# Mutating an antibody Fv against an XRE-family helix-turn-helix domain

The starting design was an antibody Fv set against the helix-turn-helix domain of an XRE-family DNA-binding transcriptional regulator from Lachnospira. Every structure and binding outcome here came from computation, not experiment.

Target: MNQQIGKRIKQLRTEKDLSREDLALKIGISTAQLYRIETKGANFSTETLIELCKYFNVDSNYILDGVITDYFIKNKIKDIINDWI

Starting design: VH: DVQLQESGPSLVKPSQTLSLTCSVTGDSIRDGLWSWIRKFPGNRLEYMGYVLSPTSITYNPSLKSRISITRDTSKNQYYLDLNSVTTEDTATYYCANDIVEYWGQGTLVTVSA VL: DIVLTQSPATLSVTPGNSVSLSCRASQSVSSDLHWYQQKSHESPRLLIKYASRLESGIPSRFSGSGSGTDFTLSINSVETEDFGMYFCQQDHNDNYTFGGGTKLEIK

A model of the two together, with the target as the first chain:
Amino acid sequence: MNQQIGKRIKQLRTEKDLSREDLALKIGISTAQLYRIETKGANFSTETLIELCKYFNVDSNYILDGVITDYFIKNKIKDIINDWI
Amino acid sequence: DVQLQESGPSLVKPSQTLSLTCSVTGDSIRDGLWSWIRKFPGNRLEYMGYVLSPTSITYNPSLKSRISITRDTSKNQYYLDLNSVTTEDTATYYCANDIVEYWGQGTLVTVSA
Amino acid sequence: DIVLTQSPATLSVTPGNSVSLSCRASQSVSSDLHWYQQKSHESPRLLIKYASRLESGIPSRFSGSGSGTDFTLSINSVETEDFGMYFCQQDHNDNYTFGGGTKLEIK
């Protein structure tokens, strides 16, 4: 379960070509903690979840359960359009 | 399977620098968190620090003035340097990965005149 | 520093009986607490990660519980191979600490 959460976070980060150092700074955790979240299934706070959702413009259902919602699709389309411009 | 092996001197004199090498096989150290841990006589464990990347290194505050942890990804090795040792640094030194899934066998280092 | 206090220091048990080992943190570590076994002349071995997740290859007689400051490692029906030292460790912050250990010995 937690390993799948970490994989989705890593995918979101690498899709934006961010280093762990860059993302960790933006969401307010250490690089080591982000490494553990992504690769070792480490737990993280509700605050960290909120910051991830804000930064990647996704809902918690995607991060926690991998559920593809209308909100997720809408924001993904926005990201694709913005990258083309 | 990942394997870690410590190497270095077993006897060091006070005021000298203790230098140890950890050789890692079975995976690249480039994308991992690599630690040094020591066990004192009397079974007390102390986490010494880790290296994750050239810009992501953390040391135990009690050791910060005398410790250095570095890595060489081309050799798949990482290193411990502990300066100005005293007899209180006598311990078994372990290398390990994060959430310490894999431990080295440990190497006893005695600090004695 | 987050201090981990393990109790008891020594626990004597007859094989077949069940035991519980305690680890108390000086401040909350959420569920960022791990349990290790170390037998004589061996390196430590990870048993339980994140308070309650059994590591692959570890017998199901081992279990962990707790969160925040109070954690327990339980061994149902202790076997002779289980005797040795047990340590808790936290990685809630970058200054990782270990407990002082509990020695599990034959009664």

The prefixes H: and L: mark the heavy and light chains, each numbered sequentially; unprefixed residues belong to the target.

The heavy chain lay against the target's helices. H:Leu33, H:Tyr50 and H:Leu52 covered a patch formed by Thr31, Ala32 and Tyr35, while H:Asp98 rested on Arg36. Salt bridges joined H:Asp31 to Arg20 and H:Glu101 to Lys40, and H:Ser53 hydrogen-bonded to Glu21. In the light chain, L:Tyr96 hydrogen-bonded to Arg36, while L:Tyr50 and L:Arg53 met the loop from Gly41 to Asn43.

Each step mutated the template, the best design so far, and was compared with it.

## Step 1: H:Asp98, L:Asp94 and L:Tyr96

Phenylalanine in place of H:Asp98, asparagine in place of L:Asp94 and aspartate in place of L:Tyr96 gave a poorer predicted binder. All three original residues lay near Arg36, with L:Tyr96 hydrogen-bonded to it. Remodelling the arginine's surroundings may have been costly, but the variant could not be placed reliably.

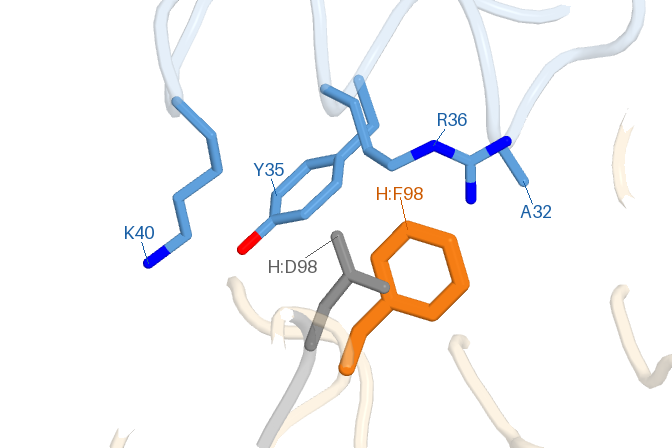
Phenylalanine (orange) in place of H:Asp98 (gray), overlaid on the template's pose near target Tyr35 and Arg36 (blue). Here and below, any dashes link polar atoms that lie close in one sampled model; the description keeps to bonds found in a majority of the models.

## Step 2: H:Gly32, L:Tyr50 and L:Arg53

With proline in place of H:Gly32, phenylalanine in place of L:Tyr50 and aspartate in place of L:Arg53, the design ranked lower. Its pose was uncertain. L:Arg53 had hydrogen-bonded to Asn43 and the Gly41 backbone, which a short acid could hardly reproduce, though proline might also have strained CDR-H1.

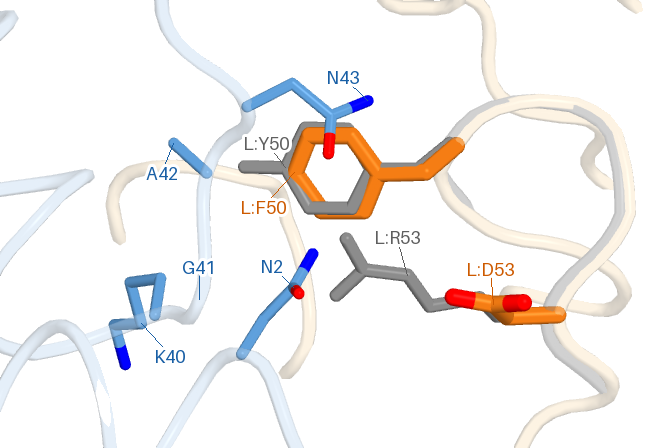
Phenylalanine at L:50 and aspartate at L:53, overlaid on the template's pose beside Gly41, Ala42 and Asn43.

## Step 3: H:Leu52

Tryptophan in place of H:Leu52 was computed to be unfavorable. The leucine, in CDR-H2, had fitted against Thr31 and Tyr35. No dependable pose emerged for the variant, perhaps because the much larger indole ring lacked room.

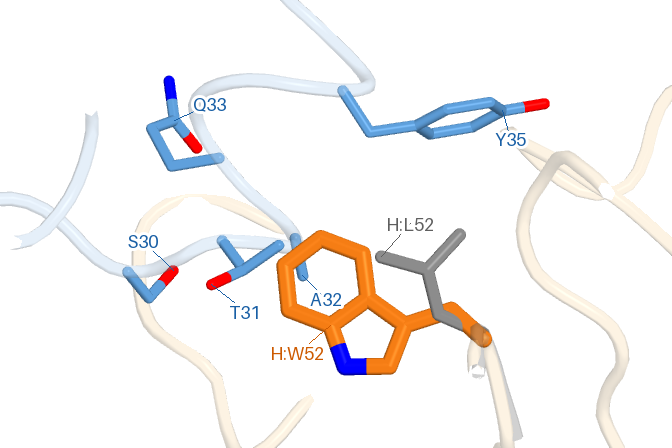
Tryptophan at H:52, overlaid on the template's pose near Thr31 and Tyr35.

## Step 4: H:Ile99

Tyrosine in place of H:Ile99 also ranked lower. The isoleucine, in CDR-H3, had only grazed Lys40, so lost contacts explained little. The ring may have crowded the loop, but the pose was too uncertain to tell.

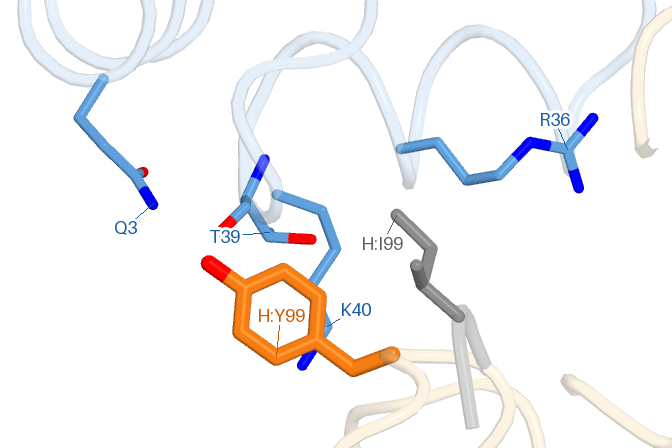
Tyrosine at H:99, overlaid on the template's pose near Arg36 and Lys40.

## Step 5: H:Ser56 and L:Ser52

Threonine in place of H:Ser56, with asparagine in place of L:Ser52, made a better predicted binder and became the template. The CDR-H2 serine had scarcely reached Thr31. Threonine, which keeps the hydroxyl and adds a methyl group, packed against Thr31 and hydrogen-bonded to Glu21. L:52 made no lasting contact either way, so threonine was the likelier contributor, though it was not tested alone.

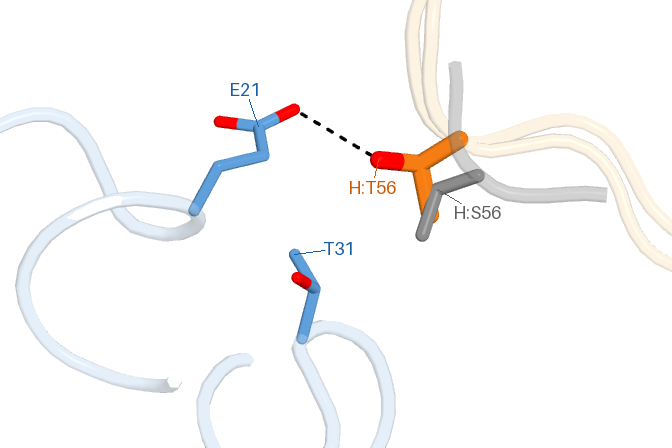
Threonine at H:56 beside Glu21 and Thr31.

## Step 6: H:Pro54

Serine in place of H:Pro54 left the ranking essentially unchanged. Neither residue engaged the target consistently, and CDR-H2 apparently tolerated losing proline's rigidity. The template kept proline.

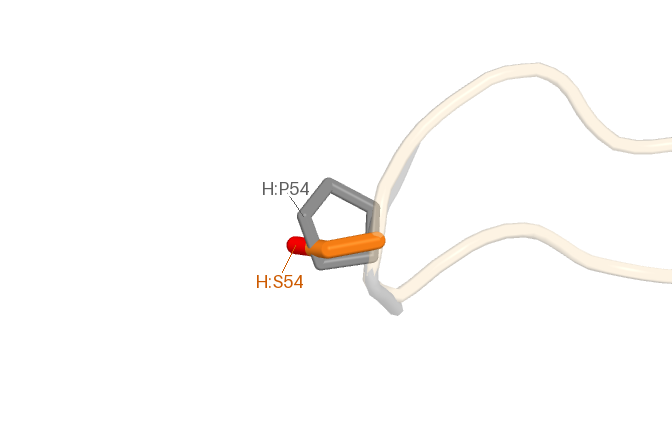
Serine at H:54, with no target residue close enough to be drawn.

## Step 7: L:Tyr50

Phenylalanine in place of L:Tyr50, now on its own, was computed to be favorable and was carried forward. In the template, this CDR-L2 tyrosine touched only Ala42; phenylalanine spread across Lys40, Gly41 and Ala42. Removing the hydroxyl may have let the ring settle closer.

Nearby, L:Ser31 gained a hydrogen bond to Asn43 and L:Asp91 a backbone hydrogen bond with Arg36, while L:Tyr96 lost its packing on Arg36. The result suggested that the other mutations were responsible in step 2.

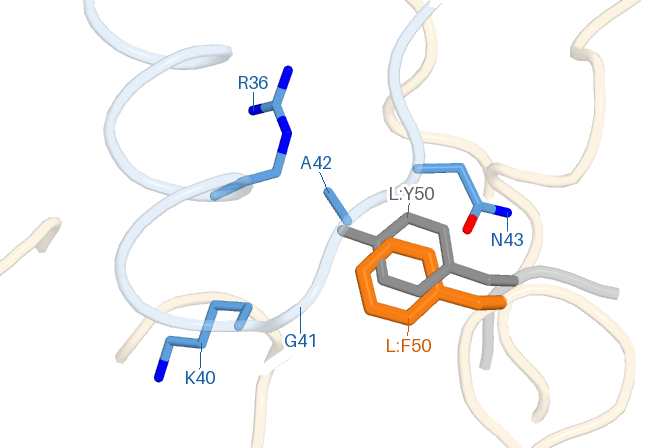
Phenylalanine at L:50 beside Lys40, Gly41 and Ala42.

## Step 8: H:Tyr50 and L:Arg53

Asparagine in place of H:Tyr50 and leucine in place of L:Arg53 ranked far lower. Both positions lost touch with the target: asparagine did not cover Ala32 as the ring had, and leucine could not donate hydrogen bonds to Gly41 or Asn43. The L:Ser31 bond to Asn43 and the L:Asp91 salt bridge to Arg36 also disappeared. New bonds from L:Asp94 to Ser30 and Arg36 evidently did not compensate.

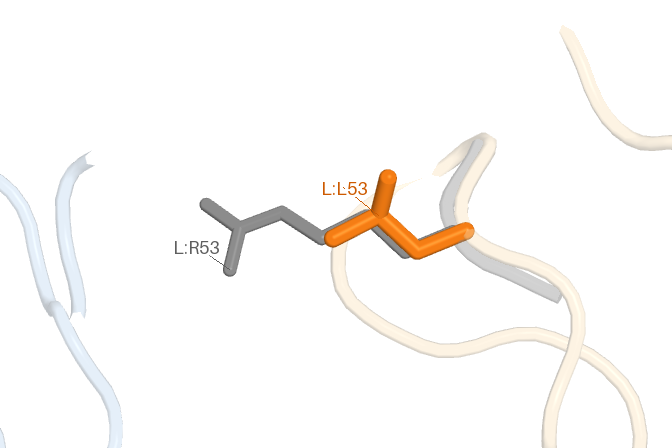
Leucine at L:53, with the template overlaid on the new pose and no target residue close enough to be drawn.

## Step 9: H:Ile99, H:Val100 and L:Asp91

The design with leucine in place of H:Ile99, proline in place of H:Val100 and isoleucine in place of L:Asp91 ranked higher and became the template. L:Ile91 still packed on Arg36 but gave up the aspartate's salt bridge and backbone hydrogen bond. Meanwhile H:Asp98 formed a salt bridge with Arg36, and L:Tyr96 packed against it again. The arginine thus kept an acidic partner, with nonpolar surface alongside.

H:Leu99 kept its predecessor's contact with Lys40 but not Arg36, and L:Phe50 left Gly41. H:Pro100 made no stable contact, though it may have stiffened CDR-H3. No single mutation could be credited.

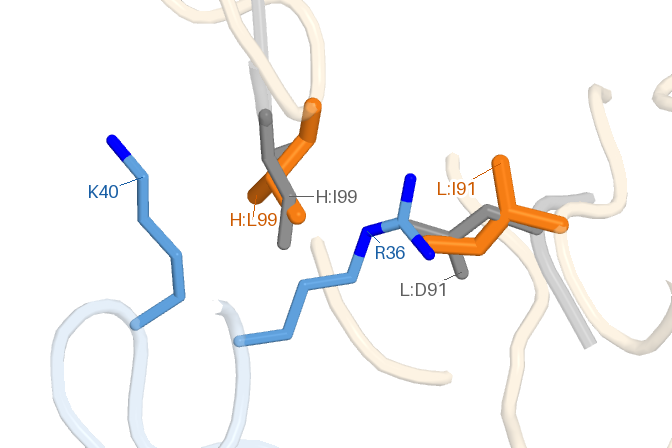
Leucine at H:99 and isoleucine at L:91 beside Arg36 and Lys40.

## Step 10: H:Gly32 and H:Tyr50

Phenylalanine in place of H:Gly32 and aspartate in place of H:Tyr50 produced a much poorer predicted binder. Phenylalanine only brushed Tyr35, as glycine had, and aspartate left Ala32 while hardly reaching Arg36. H:Asp31 lost its salt bridges, which in the template reached both Lys10 and Arg20, and H:Leu52 came off Thr31. The heavy chain seemed to have shifted, at a cost that new H:Asp98 bonds to Tyr35 and Lys40 did not repay.

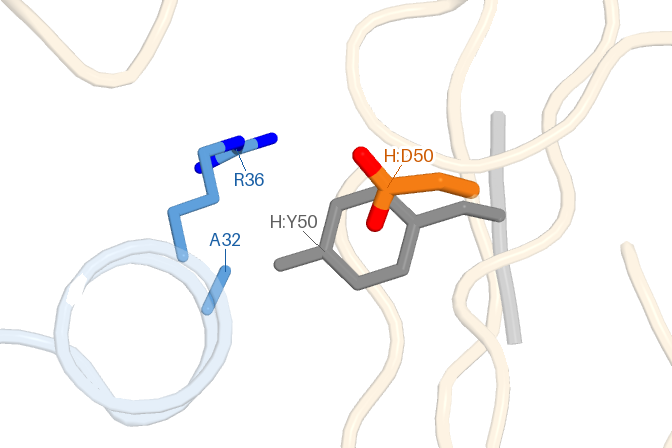
Aspartate at H:50 near Ala32 and Arg36.

## Step 11: L:Ile91

Glutamate in place of L:Ile91 was computed to be roughly neutral, so isoleucine stayed. This CDR-L3 glutamate packed on Arg36 and added a salt bridge. Because the template already paired Arg36 with H:Asp98, a second acid may have gained no more than it cost to strip of water.

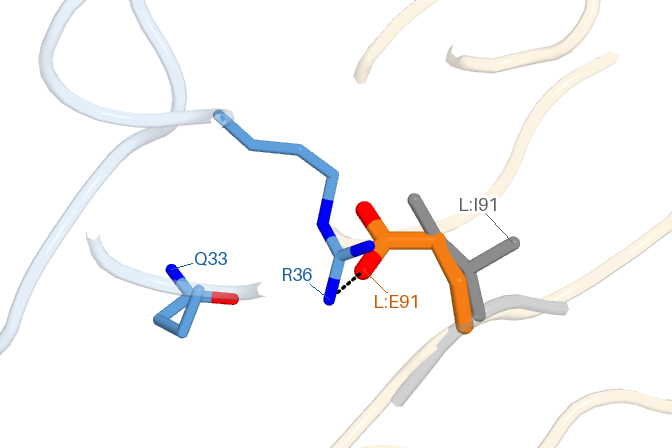
Glutamate at L:91 near Gln33 and Arg36.

## Step 12: H:Asp31 and H:Glu101

Isoleucine in place of H:Asp31, together with aspartate in place of H:Glu101, was computed to be strongly unfavorable. No trustworthy pose was found. Isoleucine removed the charge that had paired with Lys10 and Arg20, and the shorter acid at H:101 may have fallen short of Lys40. Either could have mattered.

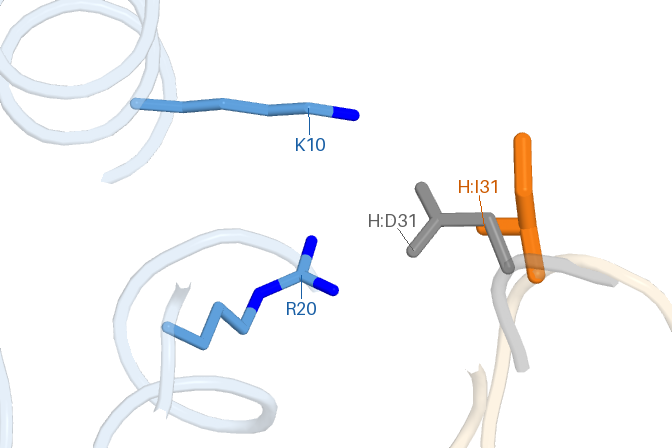
Isoleucine at H:31, overlaid on the template's pose near Lys10 and Arg20.

## Step 13: H:Leu33, H:Leu99 and L:Tyr96

Arginine in place of H:Leu33, tyrosine in place of H:Leu99 and aspartate in place of L:Tyr96 ranked much lower. The original side chains had packed on Tyr35, Lys40 and Arg36, respectively. The new arginine brought positive charge toward an already basic surface, and the other two mutations had appeared in lower-ranking designs before. With the pose unresolved, the cause remained open.

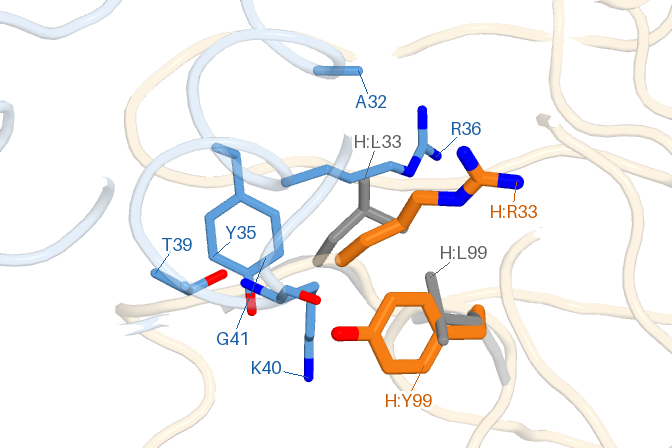
Arginine at H:33 and tyrosine at H:99, overlaid on the template's pose near Tyr35, Arg36 and Lys40.

## Step 14: H:Pro54 and H:Thr55

Serine in place of H:Pro54 and valine in place of H:Thr55 ranked level with the template, which was retained. H:54 again stayed clear of the target. Valine, shaped like threonine but lacking its hydroxyl, traded a hydrogen bond to Glu21 for packing. H:Ser53 and H:Thr56 also bonded to Glu21, which may have made a third donor dispensable.

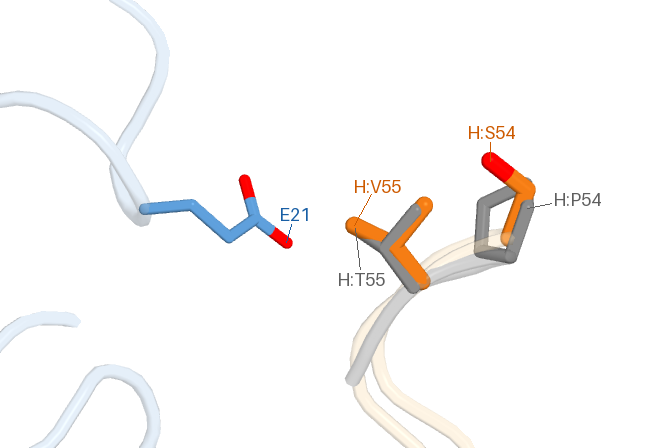
Serine at H:54 and valine at H:55 near Glu21.

## Step 15: H:Asp31, L:Ser31 and L:Arg53

A far poorer predicted binder resulted from asparagine in place of H:Asp31, isoleucine in place of L:Ser31 and glutamate in place of L:Arg53. Uncharged asparagine lost the salt bridges to Lys10 and Arg20. Isoleucine lay against Asn43 without the serine's hydrogen bond. Glutamate kept none of the arginine's bonds to Asn43 or the backbones of Met1 and Gly41. These combined polar losses probably explained the drop.

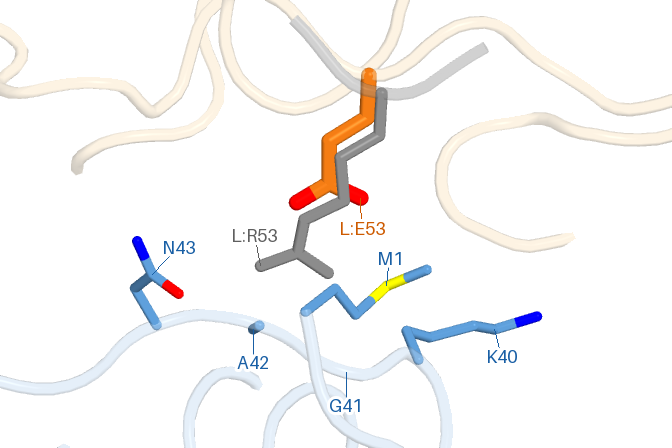
Glutamate at L:53, shown with Met1, Gly41 and Asn43.

## Step 16: H:Arg30 and H:Pro54

Threonine in place of H:Arg30 and serine in place of H:Pro54 made no clear difference to the ranking and were not kept. H:30 had no regular partner before or after. This time H:Ser54 hydrogen-bonded to Glu21 while H:Ser53 let go, apparently an even exchange.

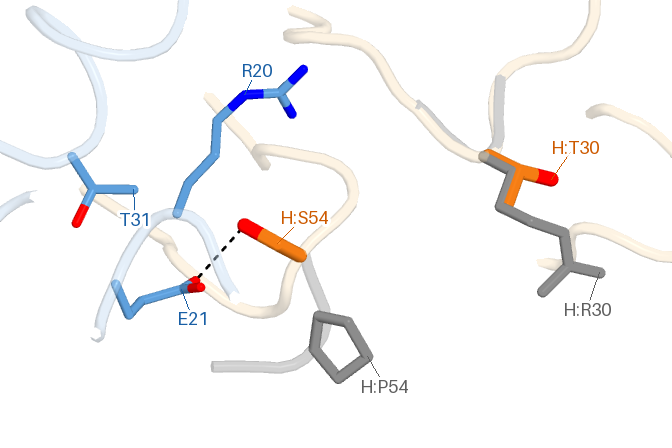
Threonine at H:30 and serine at H:54 near Arg20 and Glu21, with the template overlaid on the new pose.

## Step 17: L:Tyr96

Arginine in place of L:Tyr96 was computed to be highly unfavorable. The CDR-L3 tyrosine had both packed against Arg36 and hydrogen-bonded to it. Its replacement put a positive charge beside that arginine, so repulsion probably compounded the loss of the ring.

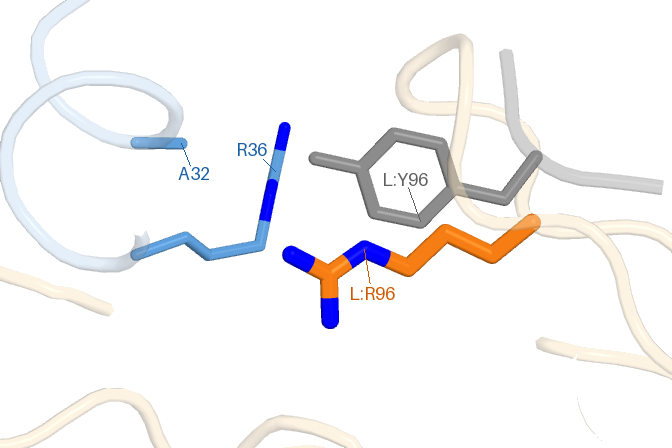
Arginine at L:96 near Ala32 and Arg36.

## The final design

The best design was the template from step 9. It carried H:Thr56, H:Leu99, H:Pro100, L:Phe50, L:Asn52 and L:Ile91, and ranked far higher than the start, with a moderately confident predicted interface.

Final design: VH: DVQLQESGPSLVKPSQTLSLTCSVTGDSIRDGLWSWIRKFPGNRLEYMGYVLSPTTITYNPSLKSRISITRDTSKNQYYLDLNSVTTEDTATYYCANDLPEYWGQGTLVTVSA VL: DIVLTQSPATLSVTPGNSVSLSCRASQSVSSDLHWYQQKSHESPRLLIKFANRLESGIPSRFSGSGSGTDFTLSINSVETEDFGMYFCQQIHNDNYTFGGGTKLEIK

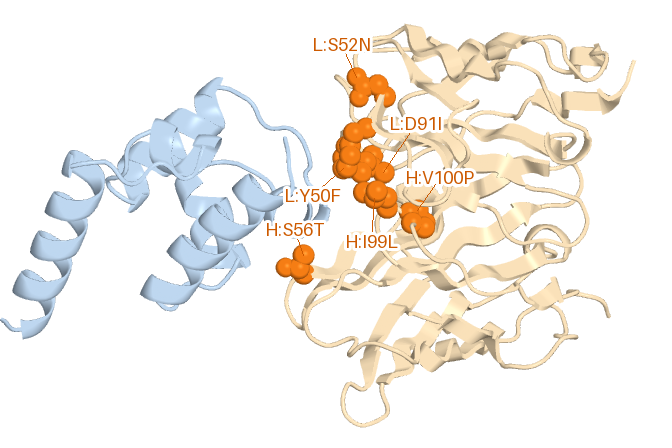
The final complex, with the target pale blue, the binder pale orange and the mutated side chains as orange spheres.

## What the target wants from a binder

The predictions favored acids facing the target's basic residues: H:Asp31 for Lys10 and Arg20, H:Asp98 for Arg36, and H:Glu101 for Lys40. Around Arg36 they also favored tyrosine at L:96, while L:91 accepted isoleucine or glutamate.

The Thr31, Ala32 and Tyr35 patch suited leucines at H:33 and H:52 and an aromatic ring at H:50. Glu21 suited small hydroxyl side chains in CDR-H2, including H:Thr56. From Lys40 to Asn43, the preferred partners were H:Leu99, L:Phe50 and the hydrogen-bond donors L:Arg53 and L:Ser31.

Single mutations argued against tryptophan at H:52, tyrosine at H:99 and arginine at L:96. Replacing H:Asp31, H:Tyr50 or L:Arg53 always accompanied a lower ranking, but only in combination with other mutations, so the case for keeping each was less direct.